# Tuning a minibinder against a bacterial immunity protein

The target is an immunity protein 35 domain-containing protein from a Pseudonocardiaceae bacterium.

Target sequence, which may be one domain of the protein: MNLHVLDETLRRLGIPTTLVSLGSGVDSAWCVVPADSGSWEVYWLSQGTTYSHVVLDDEPTACYCLLGKLVYDQVLAGEFELPG

Starting minibinder sequence: MESFEEALRKLVEYFLKVIENPEKLTKENLEKLGDLIDDVLDEYIEEIENNEDSLIKAALIYSFYWDVKNKVSGDPEELRKKLIKIFRRYLEEN

Structure prediction before any mutation:
Amino acid sequence: MNLHVLDETLRRLGIPTTLVSLGSGVDSAWCVVPADSGSWEVYWLSQGTTYSHVVLDDEPTACYCLLGKLVYDQVLAGEFELPG
Amino acid sequence: MESFEEALRKLVEYFLKVIENPEKLTKENLEKLGDLIDDVLDEYIEEIENNEDSLIKAALIYSFYWDVKNKVSGDPEELRKKLIKIFRRYLEEN
């Protein structure tokens, strides 16, 4: 899993990407960005403040983390069902 | 030769045991849970990458883990109750 595959996956699943930023920090969006240390960060960015900020060891882990947050948002909106 | 679905069920059982009793929701237990999640994702990466249902399940488990980890120092009670219901339903149906 990388940013390119994540973008393709979101489109294939029909998950809106209007509030998603892959590779950079953008206000009013869920962001997945590389850090200088070689780690990766996931957060919601609003008015210069990050929320639900996590630091992950590598790109695949960060991509899965963000995908899960977006999928769960779709479950809450009634677009997906939880398995089972 | 364990299937991804068998591994995921065991993962959900362990996750549920960590969250269903507030006294067990500790930093140590969350680290062990995180390691287990990482191990399952690594072992089943081919299935996860090639099966959308498996991908969705893996992504949800990981997101739920990070939500719990972020809330453990605050007030995780509402999140804990929600996840207990989700996981119990999953185990009953799978």

Nothing here was measured at the bench, and all structures and effects on binding are computed predictions.

## 1. How does Ile45Met+Leu60Phe+Tyr62Arg fare?

It is strongly disfavored by the calculation, so the parent sequence (the best design so far) remains the starting one. There, binder Ile45 in helix 2 rests on target Tyr64. In helix 3, Leu60 nestles against target Val71, Tyr72 and Leu82, and Tyr62 lies on target Thr61 and Cys65. The mutant cannot be placed reliably on the target. Extra bulk at 60 or positive charge at 62 could be responsible, but the swaps cannot be separated.

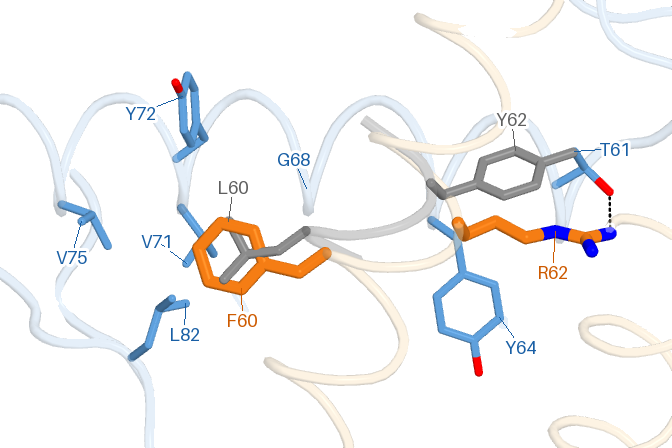
Leu60Phe and Tyr62Arg near target Thr61, Tyr64, Val71, Tyr72 and Leu82, with old side chains gray, new ones orange and target residues blue. These views use one predicted model apiece and draw its polar contacts as dashes; the text goes by what most predictions agree on, which may be fewer bonds.

## 2. What does Glu52Ala do?

Predicted binding is about the same, and the parent sequence stays. Binder Glu52, at the start of helix 3, forms a salt bridge with target Arg12, whereas alanine only grazes target Leu13. The bridge seems to contribute little, as is common for charge pairs exposed to water.

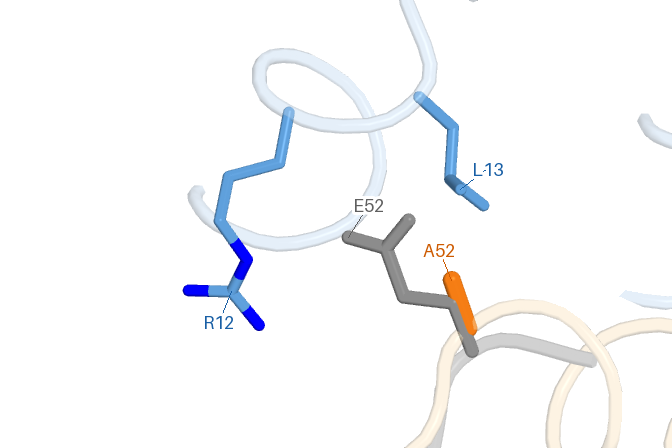
Glu52Ala beside target Arg12 and Leu13.

## 3. What happens with Ile48Val+Leu55Phe+Ile86Phe?

These swaps are predicted to impair binding severely and are dropped. In the parent sequence, binder Ile48 and Leu55 both lean on target Tyr64, Leu55 also meets target Leu67, and Ile86 in helix 4 touches target Leu82. No trustworthy complex emerges for the mutant. All three side chains remain hydrophobic, so shape is the likely problem, though no single swap can be blamed.

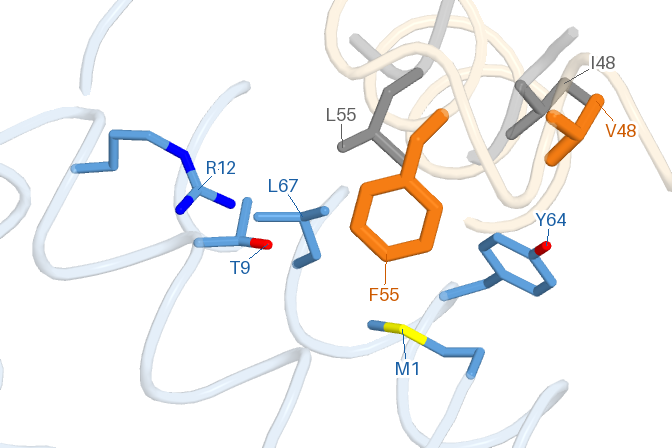
Leu55Phe and Ile48Val with target Met1, Thr9, Arg12, Tyr64 and Leu67.

## 4. How does Glu49Gln+Glu52Pro+Asn70Leu compare?

The calculation disfavors it, leaving the parent sequence in place. Binder residue 49 skims target Met1 and Tyr64 both before and after. Pro52 gives up the salt bridge to target Arg12. Leu70 settles on target Val54, which asparagine only brushed, and binder Tyr62 picks up target Tyr64. Since alanine at 52 was tolerated, the lost bridge is an unlikely explanation. Proline's backbone constraint might matter, but so might either other swap.

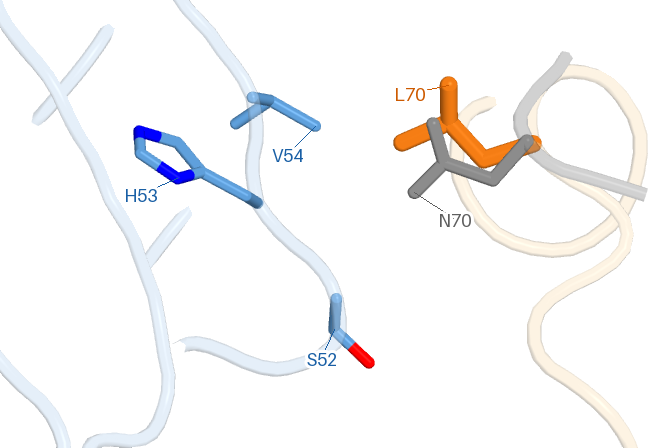
Asn70Leu beside target Ser52, His53 and Val54.

## 5. What is the effect of Glu93Ile?

The calculation is essentially indifferent, and the swap is not kept. Binder residue 93, near the end of helix 4, makes only glancing contact with target Gly84 as either glutamate or isoleucine. A hydrophobic side chain apparently finds little to bury itself against here.

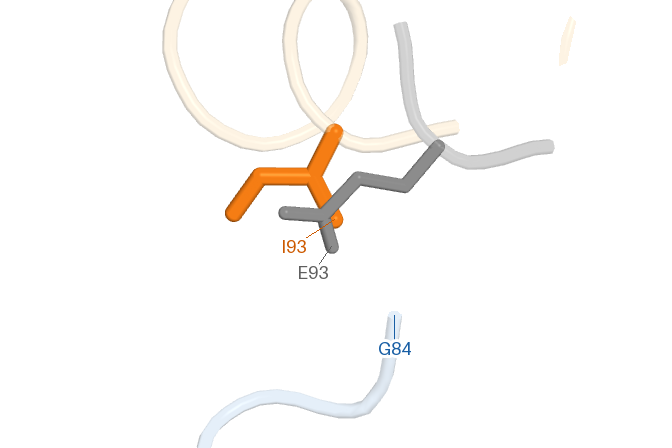
Glu93Ile near target Gly84.

## 6. What follows from Leu60Lys?

This swap is predicted to destabilize the complex greatly and is discarded. Binder Leu60 fits against target Val71, Tyr72 and Leu82, but with lysine the binder's placement becomes uncertain. Because the swap comes alone, the loss traces to this position. Burying a charged amine among nonpolar side chains probably costs too much.

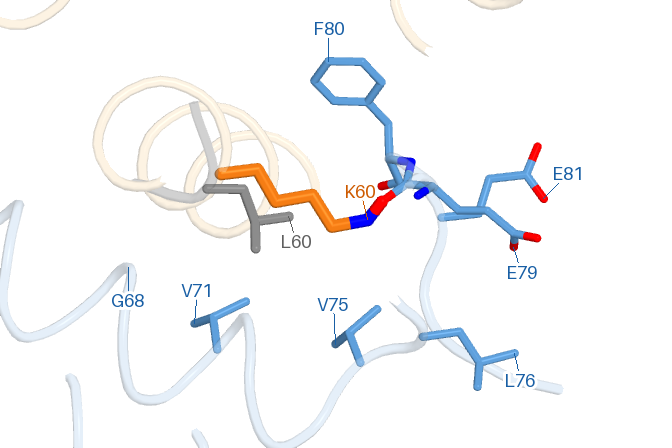
Leu60Lys with target residues including Gly68, Val71, Val75 and Phe80.

## 7. How does Glu52Ile fare?

No real change in binding is predicted, so glutamate stays. Binder Ile52 exchanges the salt bridge to target Arg12 for nonpolar contact with target Leu13. With glutamate, alanine and isoleucine all faring alike, this position seems to demand neither charge nor bulk.

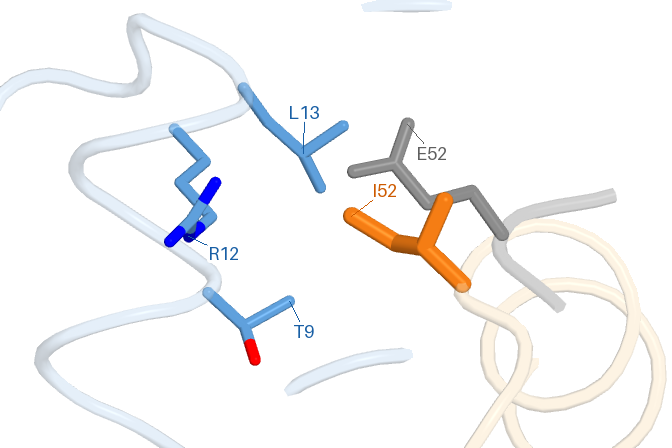
Glu52Ile beside target Thr9, Arg12 and Leu13.

## 8. What does Asn51Asp+Tyr62Glu+Tyr90Phe do?

It is predicted to improve binding and becomes the parent sequence. Binder residue 51, in a loop, has no lasting target contact in either form. Tyr62 lay on target Thr61 and Cys65, while Glu62 lies against target Tyr64, perhaps using its methylene groups. In helix 4, Phe90 loses the light touch that tyrosine had on target Pro83. Position 62 shows the clearest change at the interface, but the credit belongs to the three swaps together.

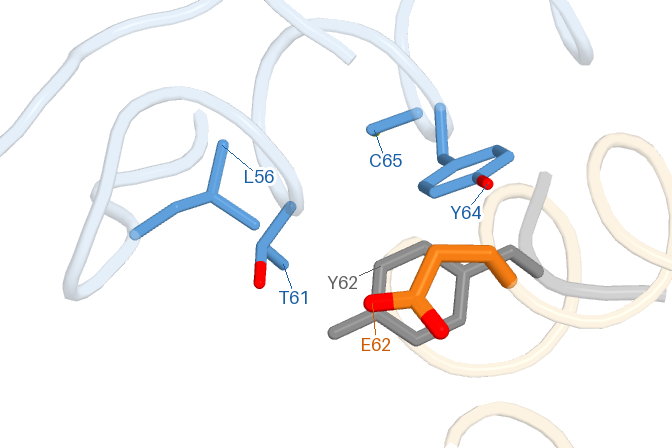
Tyr62Glu among target Leu56, Thr61, Tyr64 and Cys65.

## 9. What happens with Ile56Val+Ser63Asp+Lys82Phe?

A large loss of binding is predicted, and none of the swaps is kept. In the parent sequence, binder Ile56 touches target Pro83, Ser63 sits close against target Cys65 and Gly68, and Lys82 lies along target Tyr72. The mutant finds no dependable binding position. A larger, charged aspartate may fit poorly where serine approaches the target helix, although the other swaps could also contribute.

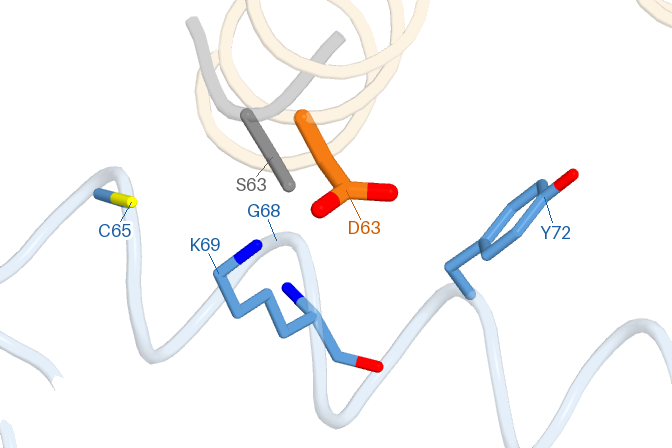
Ser63Asp with target Cys65, Gly68, Lys69 and Tyr72.

## 10. How does Leu55Val+Ala59Leu+Glu62Gln compare?

The calculation disfavors it heavily, and the parent sequence stands. All three swaps fall on one face of binder helix 3, where Leu55 covers target Tyr64 and Leu67, Ala59 meets target Leu67, and Glu62 meets target Tyr64. The mutant's arrangement is too uncertain to read. Lost reach at 55, crowding at 59 and lost charge at 62 are all possible causes.

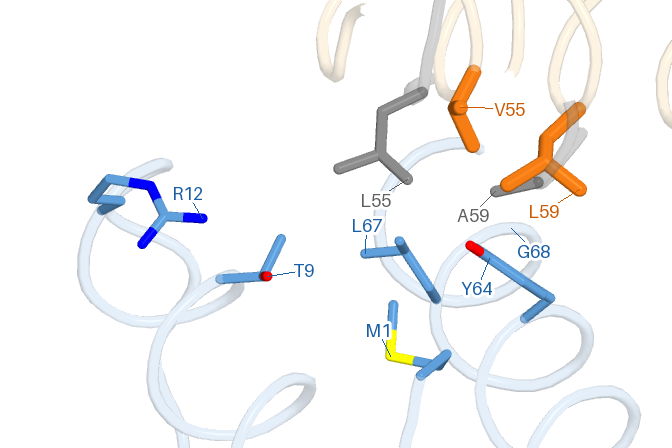
Leu55Val and Ala59Leu near target Arg12, Tyr64, Leu67 and Gly68.

## 11. What is the effect of Ile48Val+Glu62Gly+Phe64Tyr?

The modelled complex is sharply destabilized, so this mutant is set aside. Binder residues 48 and 62 both let go of target Tyr64, and binder residue 64 leaves target Tyr72. The binder shifts, bringing its Leu41 and Ile45 onto target Tyr64 and its Leu79 onto target Tyr72, evidently without making up the loss. Glycine may also weaken helix 3, though its effect is not isolated.

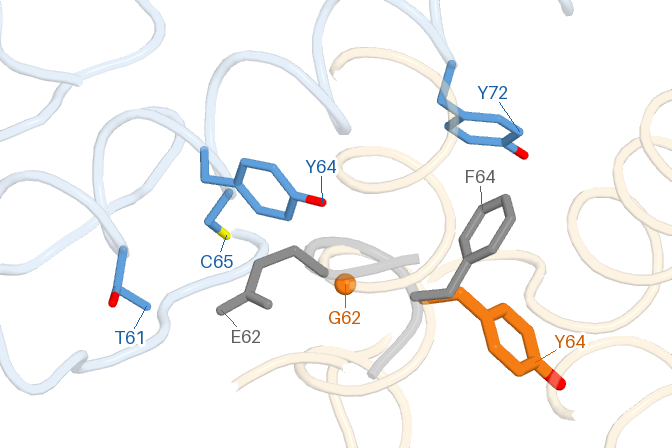
Glu62Gly and Phe64Tyr with target Thr61, Tyr64, Cys65 and Tyr72.

## 12. What follows from Glu62Asp?

It is predicted to impair binding, and glutamate is retained. Binder Glu62 rests on target Tyr64, but aspartate, one methylene shorter, only brushes target Thr61, Tyr64 and Cys65. Binder Ile48 also loses target Tyr64, while Trp66 gains target Val54. The charge is unchanged, which suggests that glutamate's reach, or its greater comfort in a helix, matters.

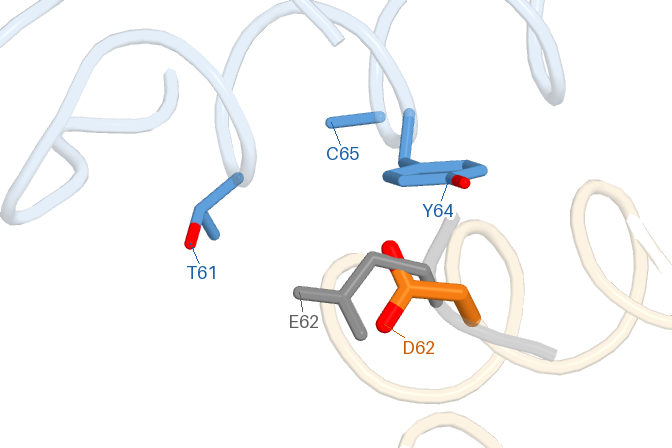
Glu62Asp beside target Thr61, Tyr64 and Cys65.

## 13. How does Ala58Ile fare?

The swap is predicted to stabilize the complex and joins the parent sequence. Binder residue 58, in helix 3, has no persistent target contact before or after. Elsewhere, binder Leu41 gains target Tyr64 and Ile56 gains target Leu13, while Ile48 loses target Tyr64 and Ser63 loses target Cys65. The effect appears indirect: the larger side chain may adjust how the binder's helices sit together.

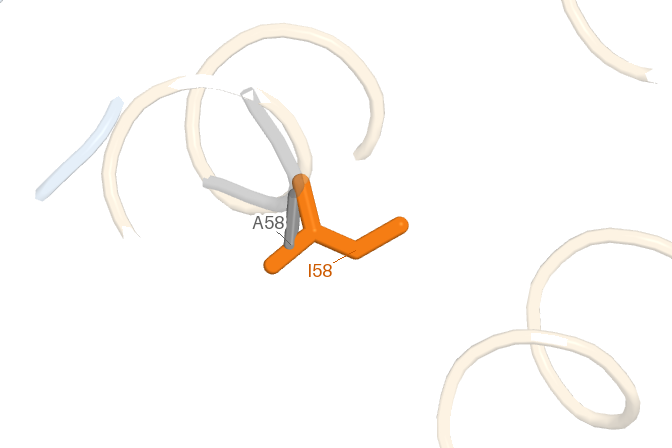
Ala58Ile, with no target residue near enough to be drawn.

## 14. What does Phe64His do?

It is disfavored by the calculation, so phenylalanine stays. Either ring at binder position 64 lies against target Tyr72, but histidine is smaller and more polar and probably makes a poorer partner. Binder Ile86 also loses target Leu82, while Asp53 gains target Pro83. A contact can survive a swap and still suit the target less well.

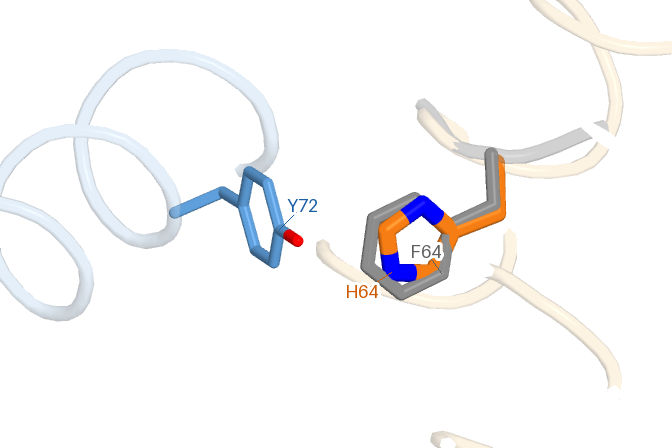
Phe64His beside target Tyr72.

## 15. What happens with Asp53Tyr+Ile86Ala+Asn94Arg?

Weaker binding is predicted, and the parent sequence is unchanged. Binder Tyr53 reaches target Pro83, which aspartate did not hold. However, Ala86 hardly reaches target Leu82, where isoleucine covered both it and Tyr72, and Arg94 gives up target Gly84. Binder Lys57 loses target Pro83, and Asn70 loses its hydrogen bond to the backbone of target His53. Small gains elsewhere, such as binder Leu55 on target Met1, seem not to compensate. The cavity at 86 is a plausible but unproven cause.

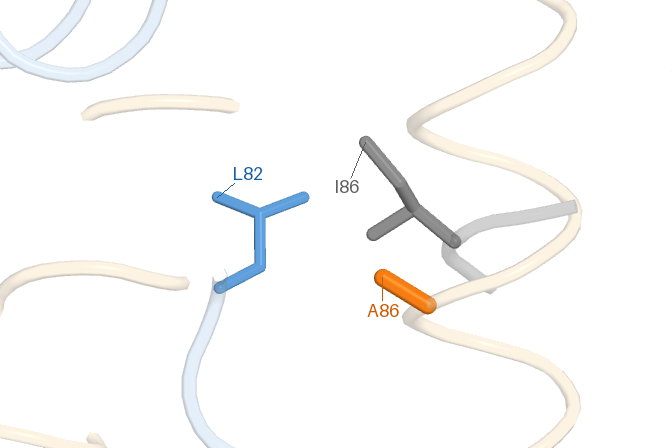
Ile86Ala near target Leu82, with the old binder overlaid on the new placement.

## 16. What is the effect of Leu41Ile?

Predicted binding holds about level, and leucine is kept. Both isomers at this helix 2 position rest on target Tyr64, so the branching pattern seems unimportant. Binder Leu55 adds a contact with target Met1, and Asn94 a hydrogen bond to the backbone of target Gly84, with no clear benefit.

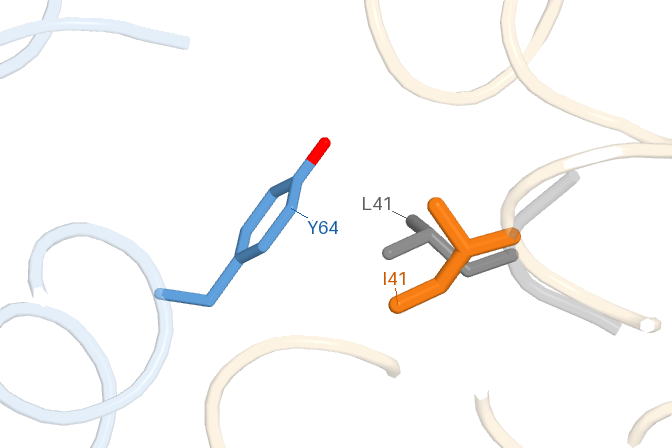
Leu41Ile beside target Tyr64.

## 17. How does Ala59Ser+Ile86Lys+Phe87Ile compare?

The trio is predicted to destabilize the complex and is not adopted. Binder Ser59 keeps alanine's contact with target Leu67 and adds Tyr64. Lys86 still lies on target Tyr72 but loses Leu82, and residue 87 stays off the interface. Binder Asp53 gains target Pro83, and Leu55 gains target Met1. Polar groups at two nonpolar sites may explain the decline, as could altered packing within the binder at 87.

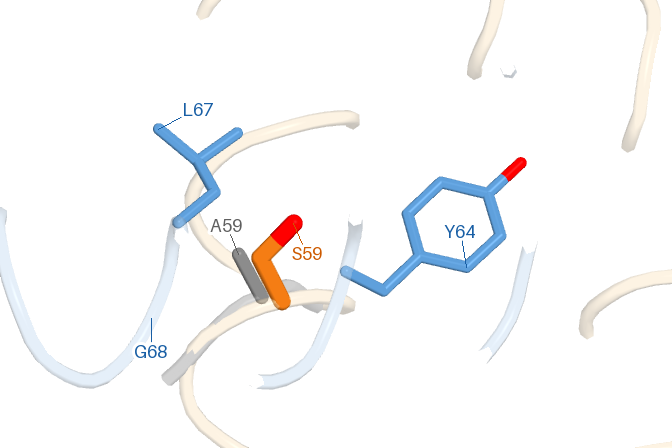
Ala59Ser with target Tyr64, Leu67 and Gly68.

## 18. What follows from Ala59Ile?

The calculation strongly disfavors it, and alanine remains. Binder Ala59 tucks its methyl group against target Leu67, whereas the isoleucine mutant yields no reliable complex. There is probably too little room between the helices. That reading also fits the leucine and serine mutants, since only the one with the small residue could still be placed.

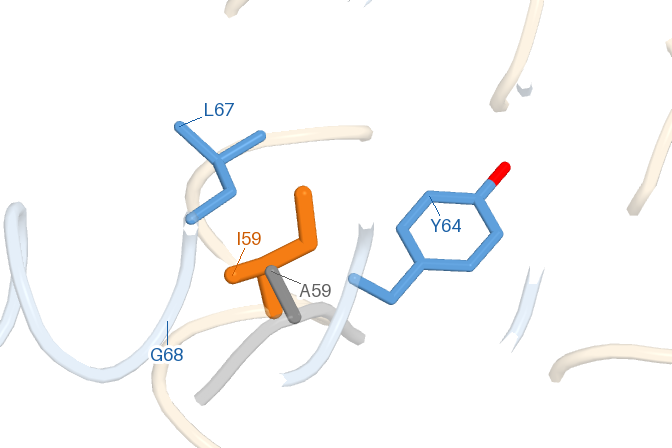
Ala59Ile among target Tyr64, Leu67 and Gly68.

## The resulting design

The best design is mutant 13, which carries Asn51Asp+Ala58Ile+Tyr62Glu+Tyr90Phe. It is predicted to bind far better than the starting sequence, and its interface is modelled with confidence.

Final sequence: MESFEEALRKLVEYFLKVIENPEKLTKENLEKLGDLIDDVLDEYIEEIENDEDSLIKIALIESFYWDVKNKVSGDPEELRKKLIKIFRRFLEEN

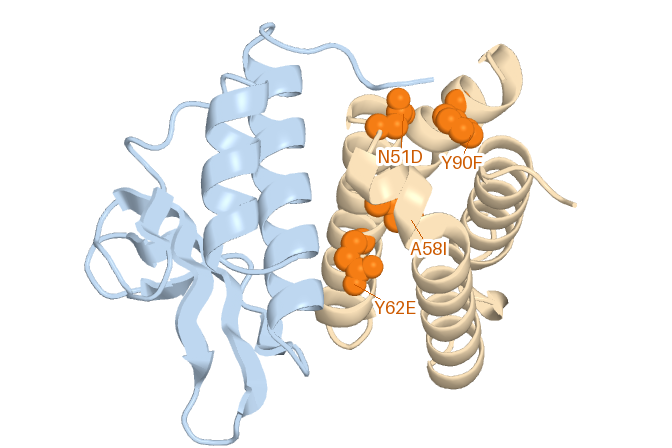
The whole final complex, with the target pale blue, the binder pale orange and side chains that differ from the start as orange spheres.

## What this target wants from a binder

The predictions favor binder helix 3 lying closely along the target helix that bears Tyr64, Leu67, Gly68, Val71 and Tyr72. Binder position 60 wants a nonpolar side chain like leucine, and position 59 a small one like alanine. Around target Tyr64, the favored design offers Leu55, glutamate rather than aspartate at 62, and leucine or isoleucine at 41. Target Tyr72 prefers phenylalanine to histidine at binder position 64. It also meets binder Lys82 and Ile86, though these, like Leu55 and the small Ser63, were only changed in combination.

Binder Trp66, on target Leu56, Thr61 and Cys65, and Asp67, paired with target Lys69, belong to the modelled interface but were never varied. Binder positions 52 and 93 look tolerant, while isoleucine at 58 is favored without any steady target contact.

Above all, the predictions argue against lysine at 60 and bulk at 59, and they suggest caution with shorter or more polar side chains against the target's Tyr64 and Tyr72.